The target is a bacterial protein annotated as a predicted pPIWI-associating nuclease group 2 domain-containing protein, possibly just one domain of it: MDDKNRMLRRKIVVAVQATDYQDTQAWSDLDLLSTSTQIDTVETFENEIRFEGDQFQGPLTWYVVLRYGMNTDDPLETSESFPGTFHGRVVDSEPVIDDMTVDTSSFHGEIADHDASDF

The starting binder is an antibody Fv with heavy and light chains: VH: QVQLVQSGAEVKKPGASVKVSCKASGYIFDWFSIHWVRQAPGQGLEWMGRISSEGGRTKYAPRLQDRVTMTRDTSTSTVYMELSSLRSEDTAVYYCARYRPAEGFDYWGQGTTVTVSS VL: DVVMTQSPLSLPVTLGQPASISCKSSQSLLRSNGNNKLHWFQQRPGQSPRRLIYKASNRASGVPDRFSGSGSGTDFTLKISRVEAEDVGVYYCMQSFEYPYTFGQGTRLEIK

Computed backbone of the complex, before any changes:
């Protein structure tokens, strides 16, 4: 394992944690899941980061809080997690995160599995 | 070098559809969303929607939601915007633009003029 | 939808003099992390828009340092310290705080 890449991997993890998540493609998909979606945290996997020249990409896991009916008598709040990716480039030896994505297909499949047409 | 090259001008009749292409080069196509913005003659800019890099998920401006469809083809690095049920007020220059969340729209296509006339 | 209001809509400027363009939003564009989701674009006659300023105050690569942006929340300003002939065009602010993204009406800058 290349020790030079170990430091860069750590810098990338820090940059991911500092990203404005609401300004990413992932937010567009997460915001659709509830009336007041909150991103709790992201988990990164630094050993799975891949490099191609000055560019990089890697996996992450989104941990979110989904909220429904917050202005009602019966608000609902649930925690969910979804896989995703990030990618970016190295500029002057510092990583820059360009975008982040999320795969919410498990949520849609889970919601869509139930059919209440027994009546 | 990042480039977004759009298809040529179109003249359409009311009620028809138009499909504008935007071919990307010089970057990893699947890493960035593409947005569409239009500009009616002598008017300002109107955001129409975007298509994400992964999964092809779309978000459309509510005003256009029932008439606009955006698609992408990874094998040709091309995004398409189709607008149906055209009206004279859809006469505009249509731009595609690459979106970089931290820095906004960093590259724009050259524009495609669509003229809707009876 | 977030309404973006620019003033003035027409801005005749003497060559070499400063110019200032105001952009006001109908709601705050300030994220909890301190970023204002407000951007400025320039459109020269017959050309596509070009990015000038992102996140209120950050000058895009290749943009001359005579362009600067300031403001926070709902009130934003684009300044050109010394207008040059190549600055003729229409200037737009845009918010990316929430969908649909919306633009100001545009400010047409002309040399008088």
């Amino acid at each position: 394992m290349d020790d030079k890449n170990r430091m860069l991997r750590r810098k990338i993890v820090v940059a991911v944690q500092a990203t404005d998540y609401q300004d990413t493609q992932a937010w567009s998909d997460l915001d659709l899941l509830s009336t007041s979606t909150q991103i709790d945290t992201v988990e990164t996997f630094e050993n799975e980061i891949r490099f191609e020249g000055d560019q990089f990409q890697g996996p992450l896991t989104w941990y979110v809080v989904l909220r429904y009916g917050m202005n009602t008598d019966d608000p609902l709040e649930t925690s969910e997690s979804f896989p995703g990716t990030f990618h970016g480039r190295v500029v002057d030896s510092e990583p820059v995160i360009d975008d982040m994505t999320v795969d919410t297909s498990s949520f849609h499949g889970e919601i869509a599995d139930h059919d209440a047409s027994d009546f | 070098q990042v480039q977004l090259v759009q298809s040529g001008a179109e003249v359409k009749k009311p009620g028809a559809s138009v499909k504008v292409s935007c071919k990307a080069s010089g970057y990893i196509f699947d890493w960035f969303s593409i947005h569409w913005v239009r500009q009616a003659p002598g008017q300002g800019l109107e955001w129409m929607g975007r298509i994400s890099s992964e999964g092809g998920r779309t978000k459309y401006a509510p005003r256009l939601q029932d008439r606009v469809t955006m698609t992408r083809d990874t094998s040709t690095s091309t995004v398409y915007m189709e607008l149906s049920s055209l009206r004279s007020e859809d006469t505009a220059v249509y731009y595609c633009a690459r979106y970089r969340p931290a820095e906004g729209f960093d590259y724009w296509g050259q524009g495609t003029t669509v003229t809707v006339s009876s | 939808d977030v309404v973006m209001t620019q003033s003035p809509l027409s801005l005749p400027v003497t060559l070499g003099q400063p110019a200032s363009i105001s952009c006001k939003s109908s709601q705050s564009l300030l994220r909890s992390n301190g970023n204002n989701k407000l951007h400025w674009f320039q459109q020269r006659p017959g050309q596509s828009p070009r990015r000038l300023i992102y996140k209120a105050s950050n000058r895009a690569s290749g943009v001359p340092d005579r362009f600067s942006g300031s403001g926070s929340g709902t009130d934003f300003t684009l300044k050109i310290s010394r207008v040059e002939a190549e600055d003729v065009g229409v200037y737009y602010c845009m918010q990316s705080f929430e969908y649909p993204y919306t633009f100001g009406q545009g400010t047409r800058l002309e040399i008088k």

The target site includes a largely polar stretch of helix and loop carrying D20, Q22, D23, Q25, S28 and D29, along with strands carrying Q55, Q57, H87, R89, D98, D99 and T101. Binder residues are marked heavy or light and numbered sequentially along each chain. All structures and binding outcomes here are computed, not measured. Each trial modifies the working design, the best one so far.

Q: With heavy I28L and heavy R100Y, is the binder predicted to hold the target more firmly?

A: No, less firmly. One substitution reshapes a hydrophobic side chain in CDR-H1, and the other trades a positive charge in CDR-H3 for an aromatic ring. Neither design can be placed reliably on the target, so contacts cannot explain the loss. The starting sequence stays.

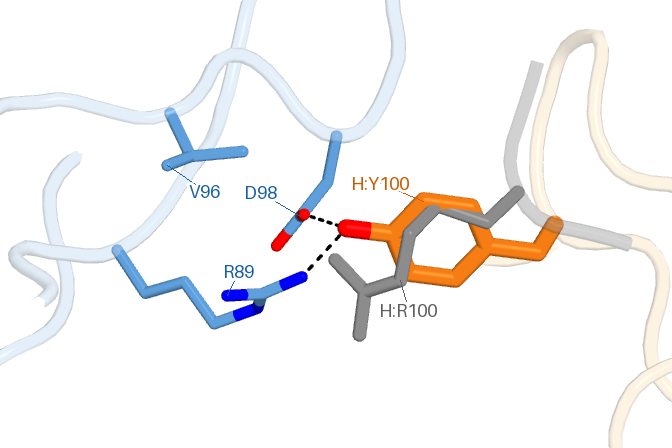
Heavy R100Y is shown with the old side chain gray, the new one orange, and target R89, V96 and D98 blue. Throughout, dashed lines are the polar contacts of just the one model drawn; some don't hold up in repeat predictions, and the text doesn't count them.

Q: Do heavy R57Y and heavy R100H make this a weaker binder?

A: Yes, it is predicted to be weaker, and both are dropped. Removing arginines from CDR-H2 and CDR-H3 may reduce attraction to an acidic site, but with no trustworthy pose before or after, that is conjecture.

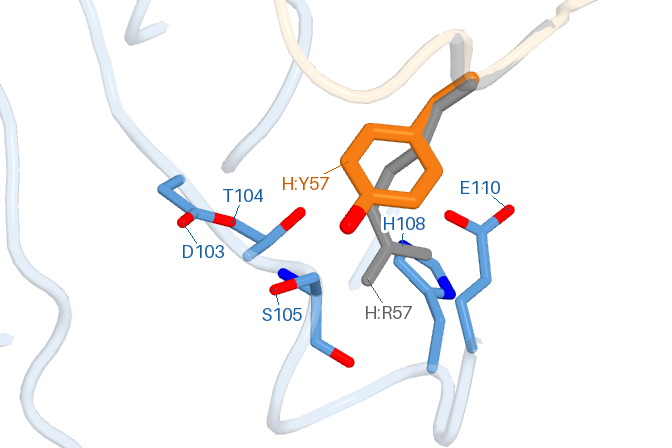
Heavy R57Y appears with target D103, T104, S105, H108 and E110, the old binder laid onto the new pose.

Q: The heavy P101A variant and the working design bind about equally. True or false?

A: False; the variant is predicted to bind better and becomes the working design. A credible pose now emerges, in which this CDR-H3 alanine rests against target T24 and D99 and forms a backbone-to-backbone hydrogen bond with target D98. Proline restricts the backbone and lacks an amide hydrogen, so replacing it plausibly allows that pairing.

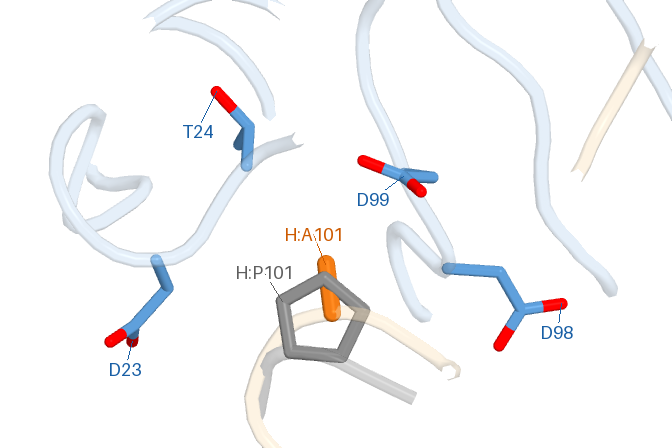
Heavy P101A appears with target D23, T24, D98 and D99.

Q: Does a variant with heavy S53T and heavy E54S retain, exceed or fall short of the working design's binding?

A: It far exceeds it in the prediction, and both CDR-H2 substitutions carry forward. Heavy E54 only grazes target residues 101 to 103, whereas serine hydrogen-bonds to target Q25 through both backbone and side chain. Heavy T53 keeps its predecessor's backbone bond to that glutamine but loses the side-chain bond.

Nearby, heavy D30 and S52 also engage target Q25, and heavy S52 bonds to target S28, while contacts with target D20, D99 and T104 are lost. A closer fit around the glutamine may explain the gain, though neither substitution can be credited alone.

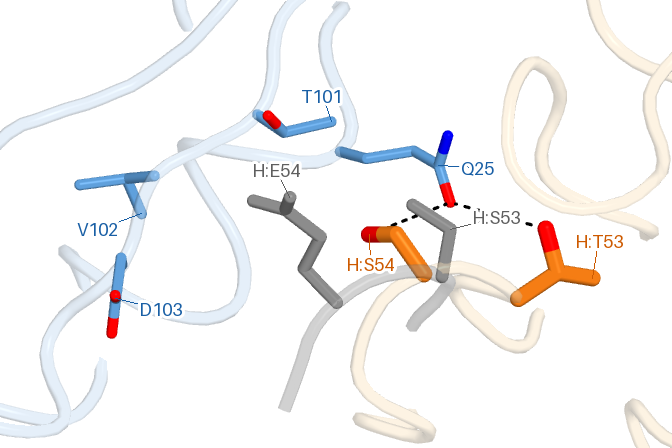
Heavy S53T and E54S appear with target Q25, T101, V102 and D103.

Q: What is the call on heavy S52N with heavy A102S: keep, cut or indifferent?

A: Keep; predicted binding improves. In CDR-H2, asparagine preserves the serine's packing against target Q25 and its bond to target S28, and adds a hydrogen bond to the backbone of target Q25. Heavy R57 also settles against target S28. Heavy position 102 in CDR-H3 hardly meets the target either way, so the asparagine's longer reach is the likelier explanation, but the trial does not separate them.

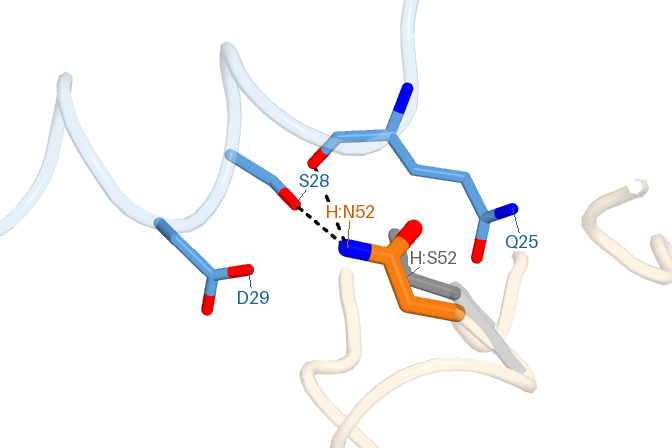
Heavy S52N appears with target Q25, S28 and D29.

Q: Is binding lower or higher after heavy Y99T and heavy A101S?

A: Predicted binding is much lower, so the working design stands. Heavy Y99 in CDR-H3 lies against target D23 and hydrogen-bonds to it, while the shorter threonine makes no lasting contact. Heavy S101 keeps the backbone bond to target D98 and touches target D23, but heavy S33 loses its packing against target Q25. The missing tyrosine is a reasonable suspect, although the serine may contribute.

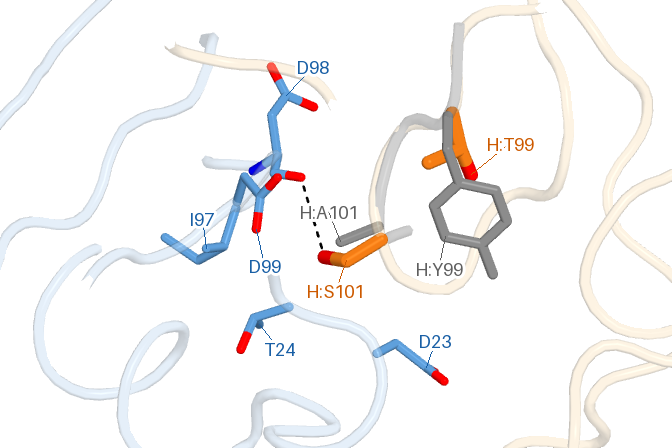
Heavy Y99T and A101S appear with target D23, T24, I97, D98 and D99.

Q: Would heavy W31I together with light K37Y give a firmer hold?

A: No, the modelled hold is far weaker, and neither is kept. In the working design, heavy W31 in CDR-H1 lies across target Q55, Q57 and H87, and light K37 in CDR-L1 forms salt bridges with target D20 and D23. With both the broad ring and the charge gone, the variant has no dependable pose.

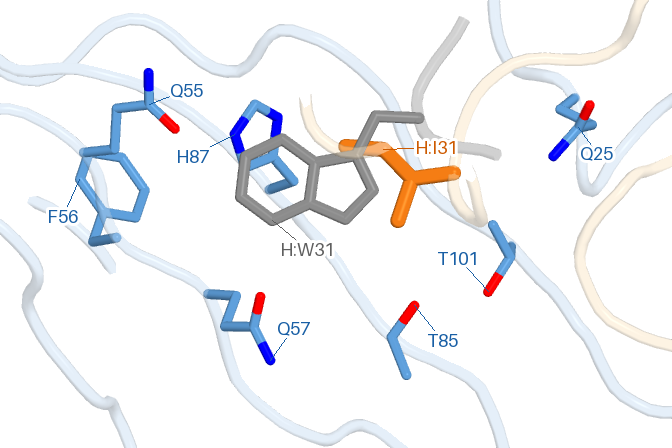
Heavy W31I appears with target residues including Q55, Q57 and H87.

Q: Do heavy D30Q and heavy W31N weaken the binder?

A: Yes, computed binding is weaker, and the pair is discarded. Heavy position 30 bonds to target Q25 through its backbone with either side chain. Heavy N31 retains the packing and backbone bond at target H87 but no longer covers target Q55 and Q57. Heavy F32 gains contact with target H87, apparently too little to compensate.

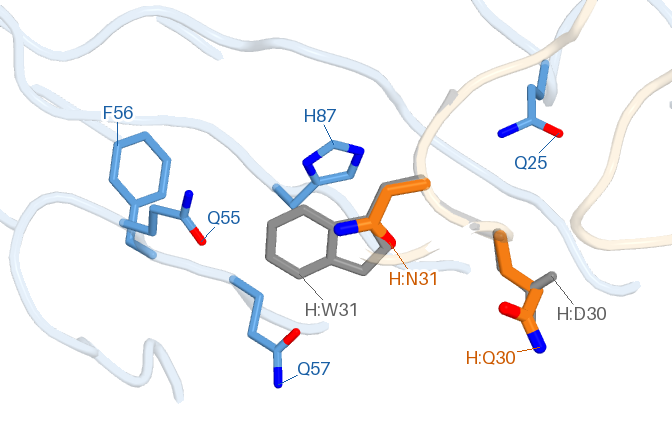
Heavy D30Q and W31N appear with target Q25, Q55, F56, Q57 and H87.

Q: Heavy T53L with heavy S54E leaves binding about the same. True or false?

A: False; predicted binding is far worse, so threonine and serine stay. Both backbone bonds to target Q25 survive, the glutamate reaches target T101, and new bonds form elsewhere. However, heavy W31 loses target Q55, heavy R57 loses its packing against target S28, and heavy Y99 loses its bond to target D23. Larger side chains here may shift the binder, and glutamate may suit this acidic surface poorly.

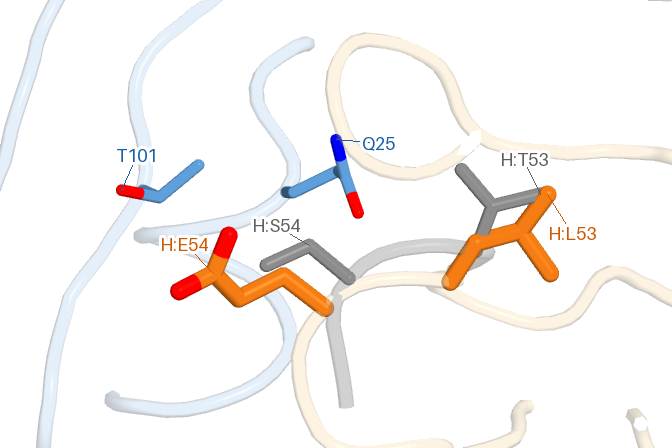
Heavy T53L and S54E appear with target Q25 and T101.

Q: Does light K37I retain, exceed or fall short of the working design's binding?

A: It is predicted to fall far short, and lysine stays. Isoleucine merely brushes target D23 and cannot form the salt bridges to target D20 and D23. This isolated substitution suggests that a positive charge matters here, consistent with the earlier trial containing light K37Y.

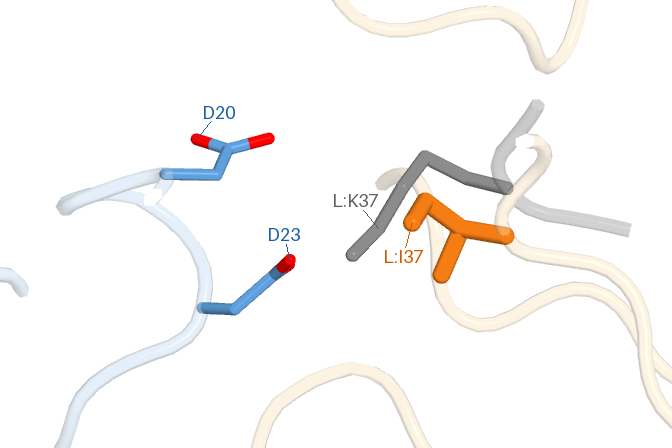
Light K37I appears with target D20 and D23.

Q: Keep, cut or indifferent: how do heavy S33N and heavy A101L fare?

A: Cut; predicted binding worsens sharply. Heavy S33 in CDR-H1 sits against target Q25, and heavy A101 pairs with the backbone of target D98. Larger residues could crowd these close approaches, but the variant's placement is too uncertain to tell.

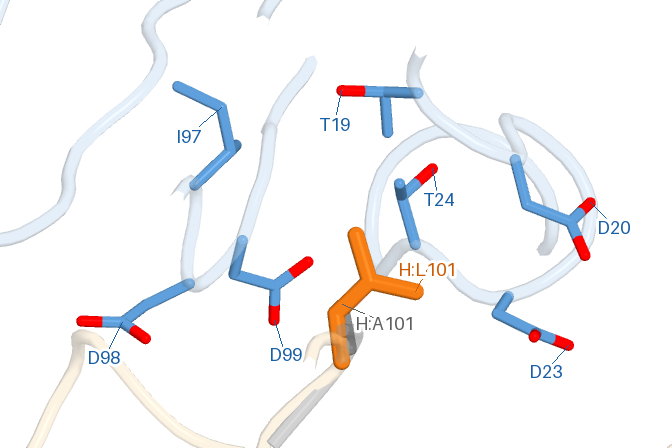
Heavy A101L appears with target residues including D23, T24 and D98.

Q: Is binding lower or higher after heavy W31Q?

A: Lower in the prediction, so tryptophan stays. Glutamine keeps the contacts with target H87 and hydrogen-bonds to target Q57 and, through its backbone, Q25. Yet the packing against target Q55 and Q57 disappears, as it does with asparagine. New polar bonds seem not to replace a broad, flat ring.

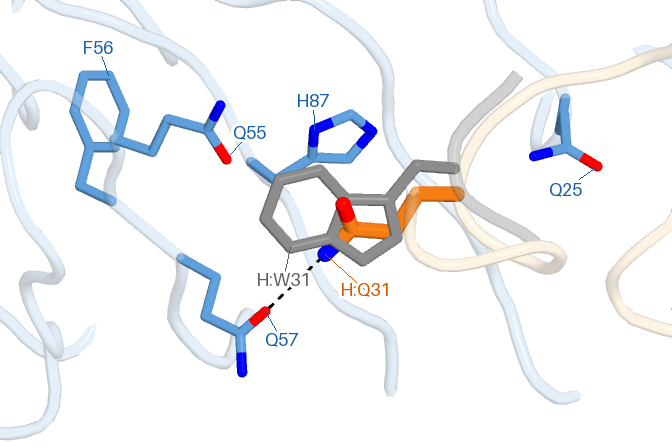
Heavy W31Q appears with target Q25, Q55, F56, Q57 and H87.

Q: With light Y101F, would the binder hold on more firmly?

A: No, it is expected to hold about as firmly as before, and the working design is unchanged. Either ring at this CDR-L3 position only skims target D23, so the hydroxyl appears to contribute little.

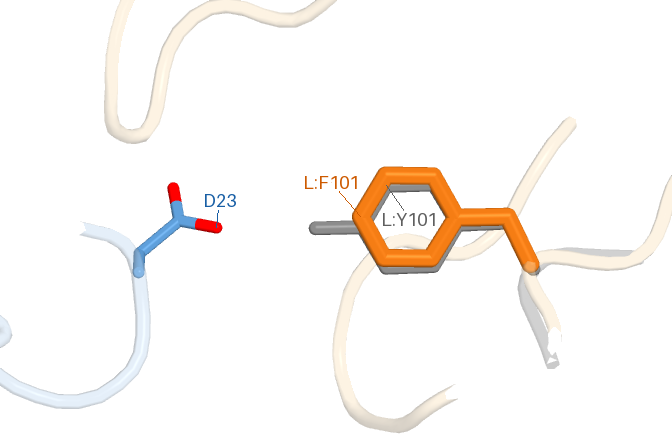
Light Y101F appears with target D23.

Q: Does heavy A101Y make this a weaker binder?

A: Yes, it is predicted to be much weaker, and alanine stays. Tyrosine keeps the backbone bond to target D98, presses against target T19, D20, D23, T24 and D98, and bonds to the backbone of target D20. Meanwhile, heavy R57 trades its packing against target S28 for contact with target H108. The added contacts do not explain the loss, though the bulky ring may displace the binder or bury acidic groups unfavorably.

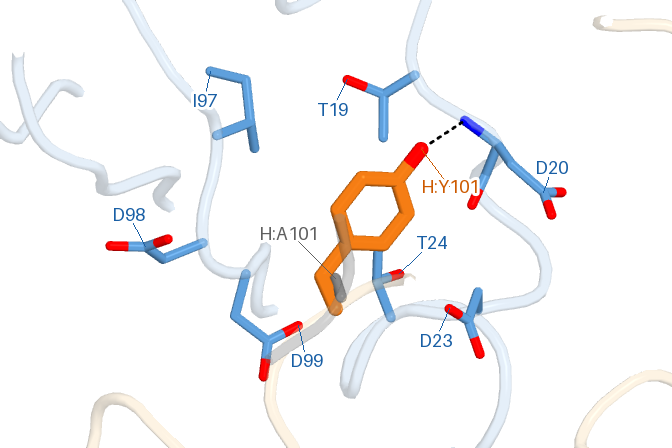
Heavy A101Y appears with target residues including T19, D20, D23, T24 and D98.

The best design carries heavy S52N, S53T, E54S, P101A and A102S, has a confidently modelled interface, and is predicted to bind far better than the start: VH: QVQLVQSGAEVKKPGASVKVSCKASGYIFDWFSIHWVRQAPGQGLEWMGRINTSGGRTKYAPRLQDRVTMTRDTSTSTVYMELSSLRSEDTAVYYCARYRASEGFDYWGQGTTVTVSS VL: DVVMTQSPLSLPVTLGQPASISCKSSQSLLRSNGNNKLHWFQQRPGQSPRRLIYKASNRASGVPDRFSGSGSGTDFTLKISRVEAEDVGVYYCMQSFEYPYTFGQGTRLEIK

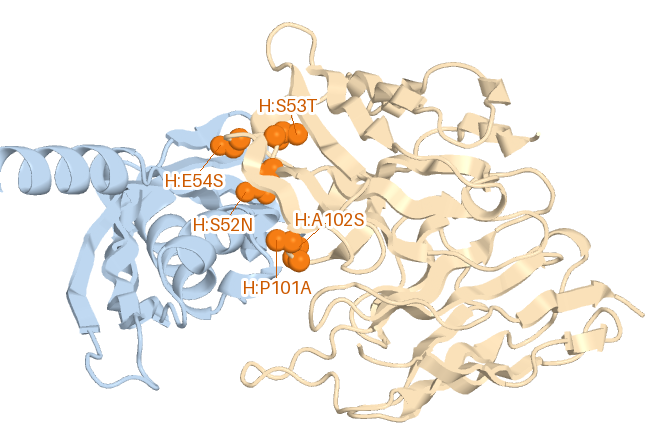
The whole final complex shows the target in pale blue and the binder in pale orange, with side chains that differ from the start as orange spheres.

For this target, the predictions favor surrounding its Q25 with backbone hydrogen bonds and compact polar residues, as heavy S33, N52, T53 and S54 do. They favor tryptophan at heavy 31 over target Q55, Q57 and H87, alanine at heavy 101 beside target D98, and probably tyrosine at heavy 99 against target D23.

They also favor complementary charge, most clearly lysine at light 37 facing target D20 and D23. Further modelled salt bridges, not tested in isolation, join light R31 to target D20, heavy R57 to target D29, heavy R100 to target D98, and heavy E103 to target R89.

The predictions argue against proline or bulk at heavy 101, enlarging heavy 53 and 54 together, shrinking heavy 31, and removing positive charges that face the target's aspartates.